Engineer: The target is toxin RelE2: MTVGIEVIWLPVAIEQLLSIIDHISGDNPVAAVELAQTIRAAADTLTRYPNRYRAGRINGTRELVVKPNYIIVYRVTDRVEILRVRHARRQHL
The starting nanobody, numbered sequentially along its chain, is: EVQLLESGGGEVQPGGSLRLSCAASGSTVSDYIMSWYRQAPGKQREWVSTINRRGITLYAESVKGRFTISRDNAKNTLYLQMSSLRAEDTAVYYCARFEKSDSGDYYYVSYWGQGTLVTVKP

Predicted complex (target, then binder):
Amino acid sequence: MTVGIEVIWLPVAIEQLLSIIDHISGDNPVAAVELAQTIRAAADTLTRYPNRYRAGRINGTRELVVKPNYIIVYRVTDRVEILRVRHARRQHL
Amino acid sequence: EVQLLESGGGEVQPGGSLRLSCAASGSTVSDYIMSWYRQAPGKQREWVSTINRRGITLYAESVKGRFTISRDNAKNTLYLQMSSLRAEDTAVYYCARFEKSDSGDYYYVSYWGQGTLVTVKP
């Protein structure tokens, strides 16, 4: 039985995901598809576990780290809002 | 200069099919990341599907397995083939063209079409 909160992707988060996938697909299209699937599957866990992951650097946000090097930045309201997808190199800021 | 013109919307029964078209002028669809978005009454615009410049397709989970994005380069047209339609698919559908930022760090939607209405009857 699954009772889940709605997950929505804000426009900028979709744009960032598409940019990441486009960049990788030039060299390794299989890896690009796999990464897209991995990031989206990770975001789907937030329907059931919205508060599981660490607090983000910005007040009111949380961060879900996705292997190998990506971070989903999101906010929990009456739903989960995916705000950004970024490379983990900058996770300290 | 760049124009995106959607067509193919209409009323359909649940389980039915429609094909949406987005005819482009002033821009070559195969040179850009192209997407479909939709906006249901009272909801925010949501991403539906994308085809990138190399032909890799991505779909929102709610439409995966039912919708197919494609393009016809000879006609300079983006398509969305929709099947197994449901009431929740009722929305205005928009095509969108992405452009790379000057820094090259990200893509953003540079042009939107006017939209075409899809209504799935209860």

Analyst: All structures and binding effects here are computed predictions, not measurements.

Engineer: The binder's Phe98, in CDR3, rests against the target's Glu15 and Leu18. In which direction does Phe98Val push predicted binding?

Analyst: Downward, so Phe98 stays. No reliable pose emerges, though valine may be too short to reach those residues.

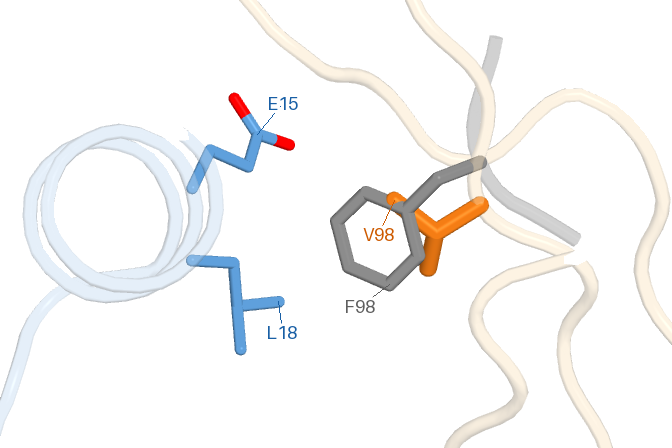
Phe98Val, with the old side chain gray, the new one orange, and target residues Glu15 and Leu18 blue. These views use one predicted model apiece and draw its polar contacts as dashes; the text follows the consensus of the predictions, so the two can differ.

Engineer: Describe the change in predicted affinity when Phe98Lys replaces that same ring.

Analyst: Predicted affinity rises, making this the best design so far. Lys98 forms a salt bridge with the target's Glu15, which also gains a hydrogen bond from the binder's Tyr37. An amine probably suits this acidic neighbor better than a ring does.

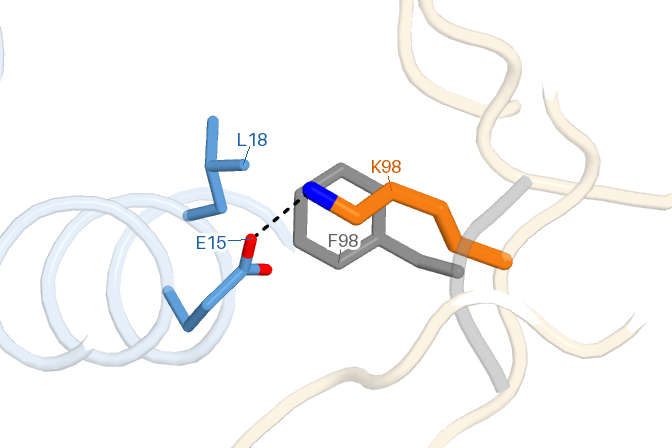
Phe98Lys beside target residues Glu15 and Leu18.

Engineer: CDR3's Tyr107 touches the target's Leu18, Ser19 and Asp22, hydrogen bonding to the last. Could Tyr107Asp weaken the interaction?

Analyst: Unlikely; it is predicted to stay similar, and tyrosine remains. Aspartate touches only Ser19, but the binder's Asn52 gains a hydrogen bond and its Lys100 a salt bridge to the target's Asp22, perhaps compensating.

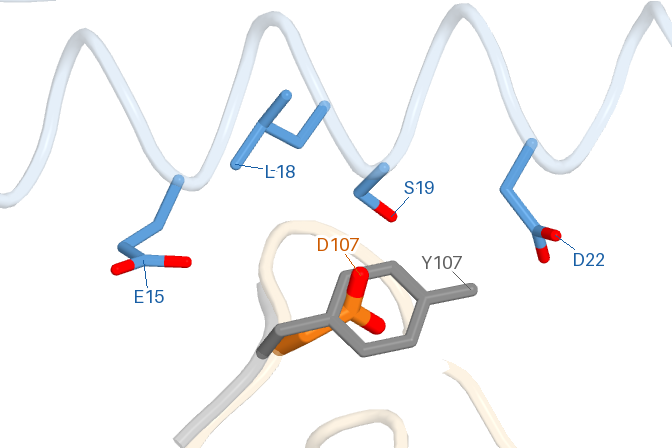
Tyr107Asp with target residues Glu15, Leu18, Ser19 and Asp22.

Engineer: In CDR3, Gly104 has no lasting contact, and Asp105 grazes the target's Gln16 and Ser19. Does the Gly104Glu/Asp105Met variant bind more tightly than the best design so far?

Analyst: No, about as tightly by prediction, so neither edit is kept. The binder's Asn52 gains a hydrogen bond to the target's Asp22, but both new residues only skim the surface, which may be why they matter little.

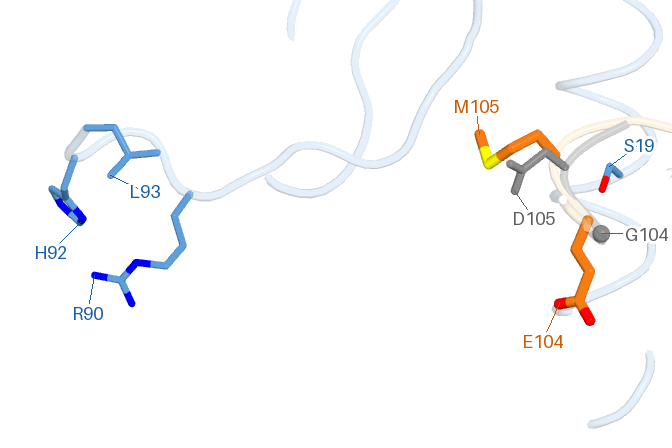
Gly104Glu/Asp105Met with target residues Ser19, Arg90, His92 and Leu93.

Engineer: The binder's Lys98 pairs with the target's Glu15. Does Lys98Arg make a better or a worse binder?

Analyst: A worse one, as predicted, so lysine stays. Arginine keeps that salt bridge, adds another to the target's Asp22 and touches its Leu18, while the binder's Arg54 loses contact with the target's Ser25. These contacts don't readily explain the decline.

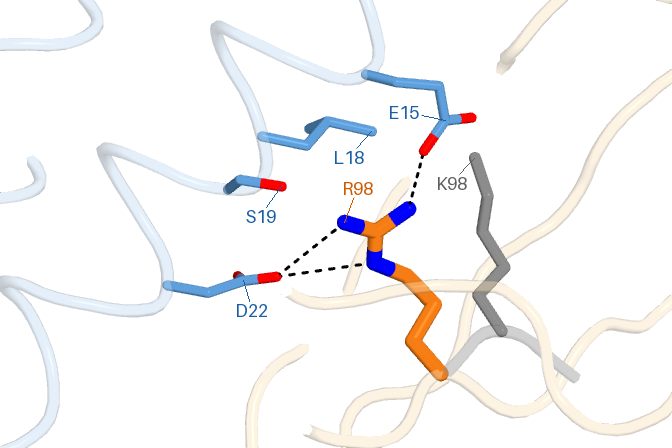
Lys98Arg with target residues Glu15, Leu18, Ser19 and Asp22.

Engineer: Leu58, in CDR2, lies against the target's Leu18. Which way does Leu58Tyr push predicted binding?

Analyst: Sharply downward, and leucine is retained. The variant has no dependable pose. A larger ring with a polar tip may not fit this hydrophobic spot.

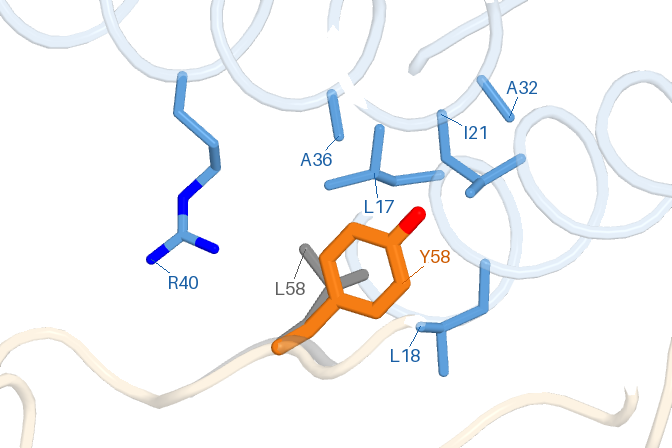
Leu58Tyr laid onto the earlier design's pose, with target residues Leu17, Leu18, Ile21, Ala32, Ala36 and Arg40.

Engineer: Return to the binder's Tyr107, lying across the target's Leu18, Ser19 and Asp22. How does predicted affinity change with Tyr107Lys?

Analyst: It holds steady, and the edit is dropped. Lysine makes no persistent contact. The binder's Tyr108 now meets the target's Ser19, while its Leu58 leaves the target's Leu18. The ring at 107 seems dispensable.

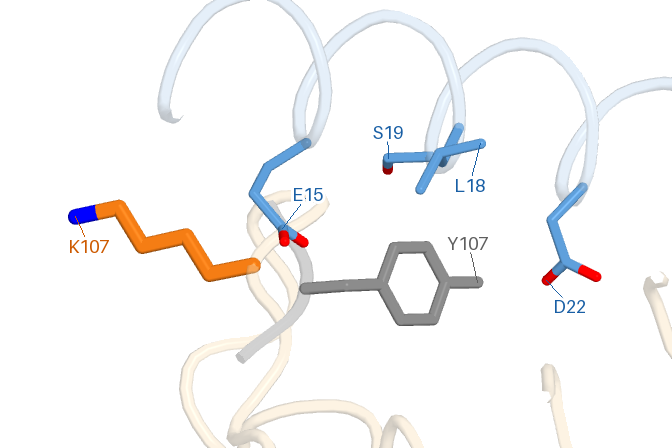
Tyr107Lys with target residues Glu15, Leu18, Ser19 and Asp22.

Engineer: CDR1's Ile33 touches the target's Asp22, and CDR3's Tyr106 brushes the target's Glu15 and Ser19. Could Ile33Gly/Tyr106Asn weaken the interaction?

Analyst: Unlikely; it is expected to strengthen it, and both edits carry forward. Gly33 has no stable contact, and Asn106 only grazes the target. The binder's Tyr107 gains contact with the target's Glu15 but loses its hydrogen bond to Asp22, and Glu15 loses its bonds to the binder's Tyr37 and Lys98. The contacts don't explain the gain, and neither edit can be credited alone.

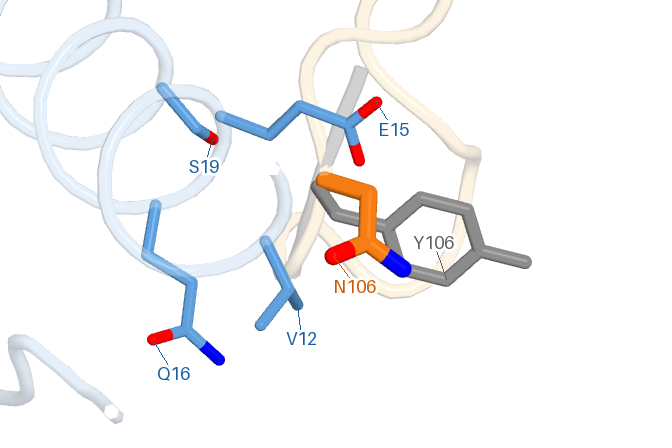
Tyr106Asn with target residues Val12, Glu15, Gln16 and Ser19.

Engineer: In CDR2, Asn52 hydrogen bonds to the target's Ser25, and Ile56 sits on the target's Pro29 and Val33. Does Asn52Gly/Ile56Gln bind more tightly than the best design so far?

Analyst: No, far less tightly by prediction, so it is set aside. No credible pose results. Removing a hydrogen-bonding group and making a hydrophobic contact polar could each be costly.

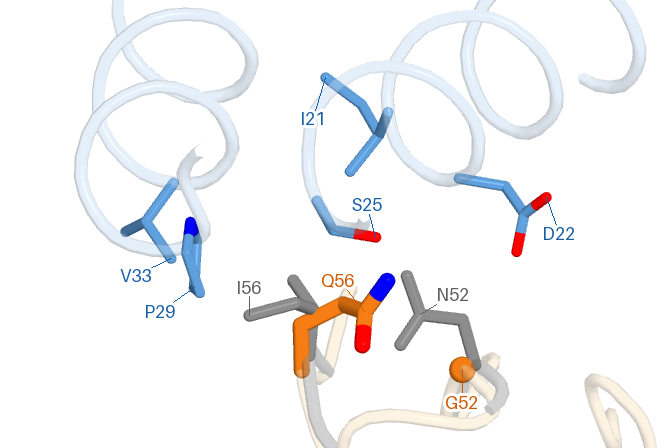
Asn52Gly/Ile56Gln laid onto the earlier design's pose, with target residues Ile21, Asp22, Ser25, Pro29 and Val33.

Engineer: CDR2's Thr50 meets the target's Leu18, with Ile56 still on the Pro29 and Val33 patch. Is Thr50Leu/Ile56Phe a better or a worse binder?

Analyst: A much worse one in the predictions, and it is discarded. Leu50 still meets Leu18, while Phe56 touches the target's Ile21, Ser25, Ala32 and Val33. Polar bonds form elsewhere, but the binder's Arg53 loses its salt bridge to the target's Asp22, and the binder's Arg54 and Leu58 lose packing. The added bulk may displace CDR2.

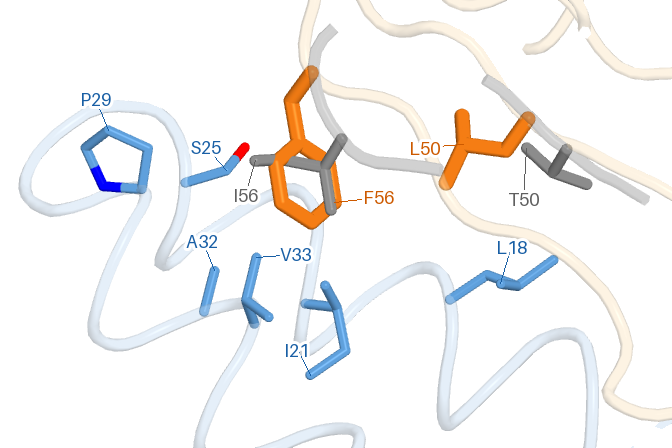
Thr50Leu/Ile56Phe with target residues Leu18, Ile21, Ser25, Pro29, Ala32 and Val33.

Engineer: CDR2's Tyr59 makes a backbone hydrogen bond to the target's Arg40, and the binder's Asn52 bonds to the target's Ser25. Where does Asn52Ser/Tyr59Glu push predicted binding?

Analyst: Steeply downward, so both originals stay. With no trustworthy pose, the cause is uncertain. Serine may be too short for its partner, or glutamate may unsettle the loop.

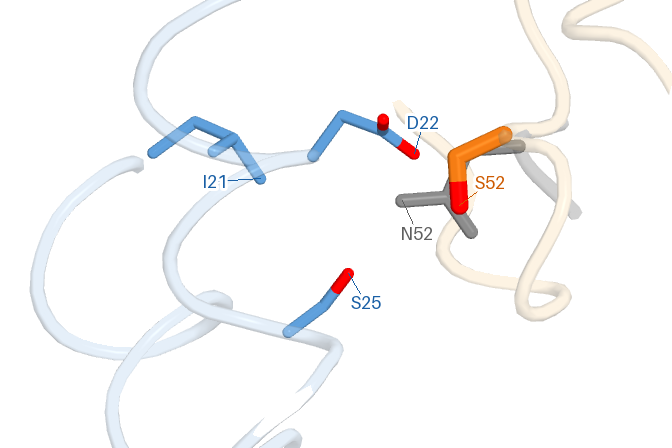
Asn52Ser with target residues Ile21, Asp22 and Ser25.

Engineer: CDR2's Arg54 lies over the target's Ser25 and Gly26. Describe what Arg54Tyr does to predicted affinity.

Analyst: It rises, and this becomes the best design so far. Tyrosine covers the same residues, and the binder's Tyr107 regains its hydrogen bond to the target's Asp22. A flat ring plausibly sits well against the backbone exposed at a glycine.

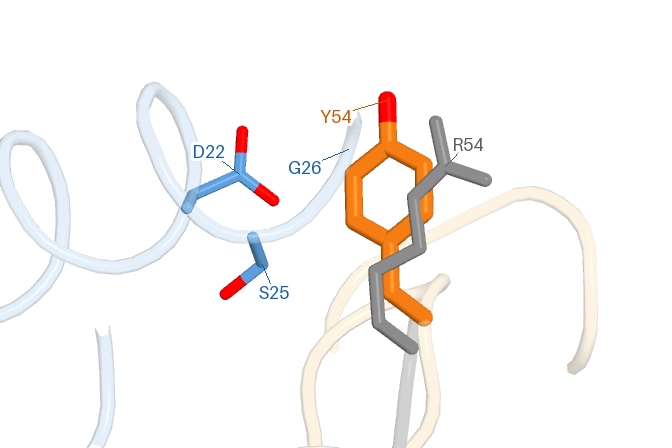
Arg54Tyr with target residues Asp22, Ser25 and Gly26.

Engineer: Besides making that bond, the binder's Tyr107 now spans the target's Glu15, Leu18, Ser19 and Asp22. Could Tyr107Leu weaken the interaction?

Analyst: Unlikely; modelled binding stays similar, so the best design so far is unchanged. Leucine touches Leu18 and Ser19, and its backbone hydrogen bonds to that of Glu15. The binder's Asn106 settles against the target's Glu15 and Gln16. These gains may offset the lost Asp22 contact.

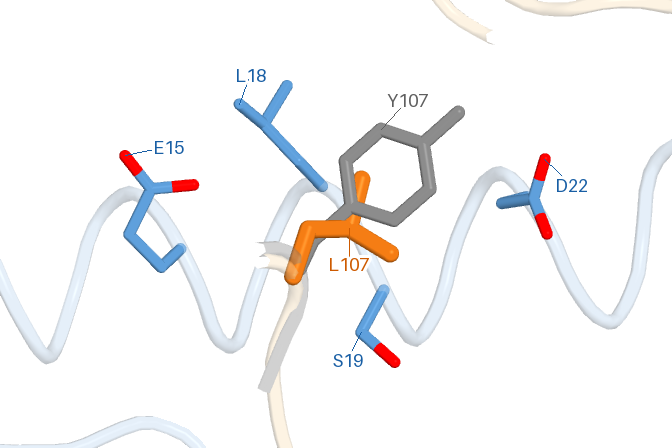
Tyr107Leu with target residues Glu15, Leu18, Ser19 and Asp22.

Engineer: The binder's Gly104 now has a backbone hydrogen bond to the target's Ser19, while its Asn52 still holds the target's Ser25. Does Asn52Pro/Gly104Asp bind more tightly?

Analyst: No, predicted binding is far weaker, and neither edit survives. The variant cannot be placed with confidence. Proline lacks asparagine's side-chain amide and constrains the backbone, while aspartate is less flexible than glycine, so either loop might suffer.

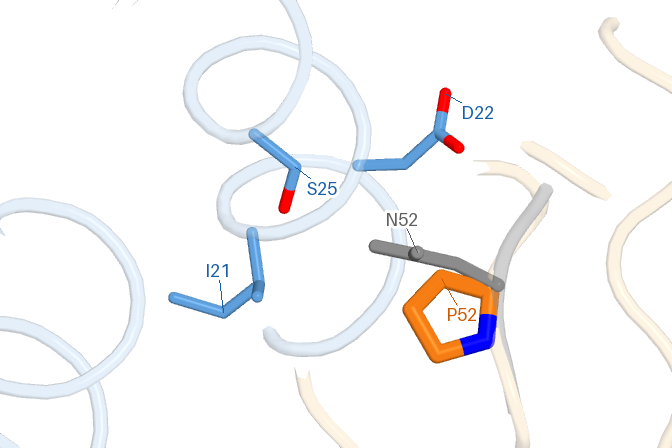
Asn52Pro laid onto the earlier design's pose, with target residues Ile21, Asp22 and Ser25.

Engineer: The binder's Leu58 nestles against the target's Leu18 and Ile21. Does Leu58Asp make a better or a worse binder?

Analyst: A worse one by prediction, so leucine stays. Aspartate still touches Leu18 and forms a salt bridge with the target's Arg40. However, Arg40 loses its bond to the binder's Tyr59 and sits near the binder's like-charged Lys64. The binder's Tyr107 also loses its hydrogen bond. The new charge pair probably cannot repay these losses and the missing hydrophobic surface.

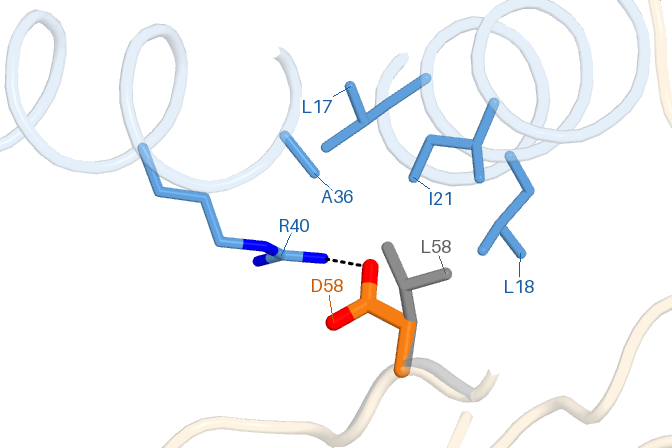
Leu58Asp with target residues Leu17, Leu18, Ile21, Ala36 and Arg40.

Engineer: The binder's Asn106 skims the target's Val12, Glu15, Gln16 and Ser19, and its Tyr107 covers the target's Glu15, Leu18, Ser19 and Asp22. In which direction does Asn106Arg/Tyr107Leu push predicted binding?

Analyst: Upward, and both edits are kept. Arg106 lies against Val12 and Glu15, forming a salt bridge with the latter. Leu107 bonds backbone to backbone with Glu15 and touches Leu18, Ser19 and Asp22. Since Tyr107Leu alone changes little, arginine likely supplies the gain, at least alongside leucine.

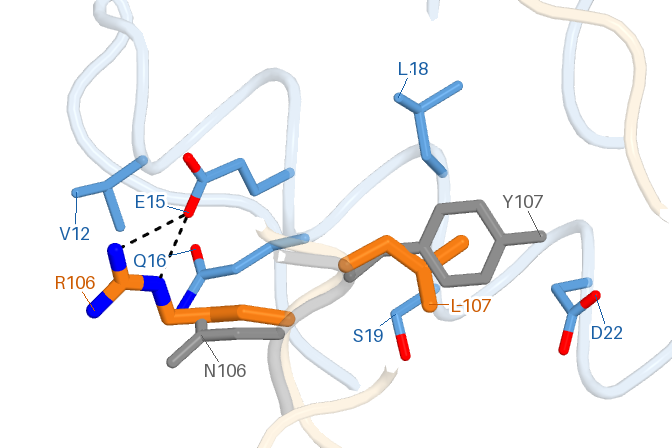
Asn106Arg/Tyr107Leu with target residues Val12, Glu15, Gln16, Leu18, Ser19 and Asp22.

Engineer: Which design is best overall?

Analyst: That variant, carrying Ile33Gly/Arg54Tyr/Phe98Lys/Tyr106Arg/Tyr107Leu relative to the start. It has a confidently modelled interface and is predicted to bind far better than the starting nanobody: EVQLLESGGGEVQPGGSLRLSCAASGSTVSDYGMSWYRQAPGKQREWVSTINRYGITLYAESVKGRFTISRDNAKNTLYLQMSSLRAEDTAVYYCARKEKSDSGDRLYVSYWGQGTLVTVKP

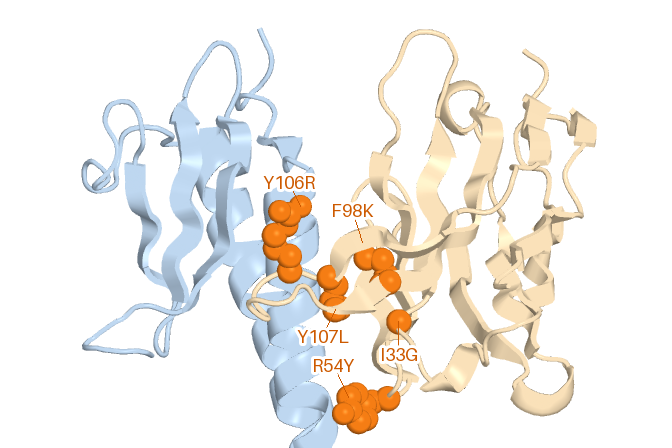
The final complex, with the target pale blue, the binder pale orange, and side chains that differ from the start as orange spheres.

Engineer: What does this target want from a binder?

Analyst: The predictions favor positive charges facing its acidic helix residues: the binder's Arg106 at the target's Glu15, and the binder's Arg53 and Lys100 at the target's Asp22. At binder position 98, lysine beats phenylalanine, valine and arginine, although its salt bridge is absent from the final model.

They also favor modestly sized side chains on the hydrophobic surface, with the binder's Thr50 and Leu58 on the target's Leu18, and its Ile56 on the target's Pro29 and Val33. Around the target's Ser25, they favor the binder's Tyr54 ring and Asn52 hydrogen bond. The binder's Trp47 covers the target's Ile14, while its Tyr59 and Glu61 hold the target's Arg40. Binder position 107 tolerates varied chemistry.

They disfavor tyrosine or aspartate at binder position 58, and every paired edit involving positions 50, 52, 56 or 59, though individual blame there is unresolved. An extra salt bridge alone does not guarantee better predicted binding.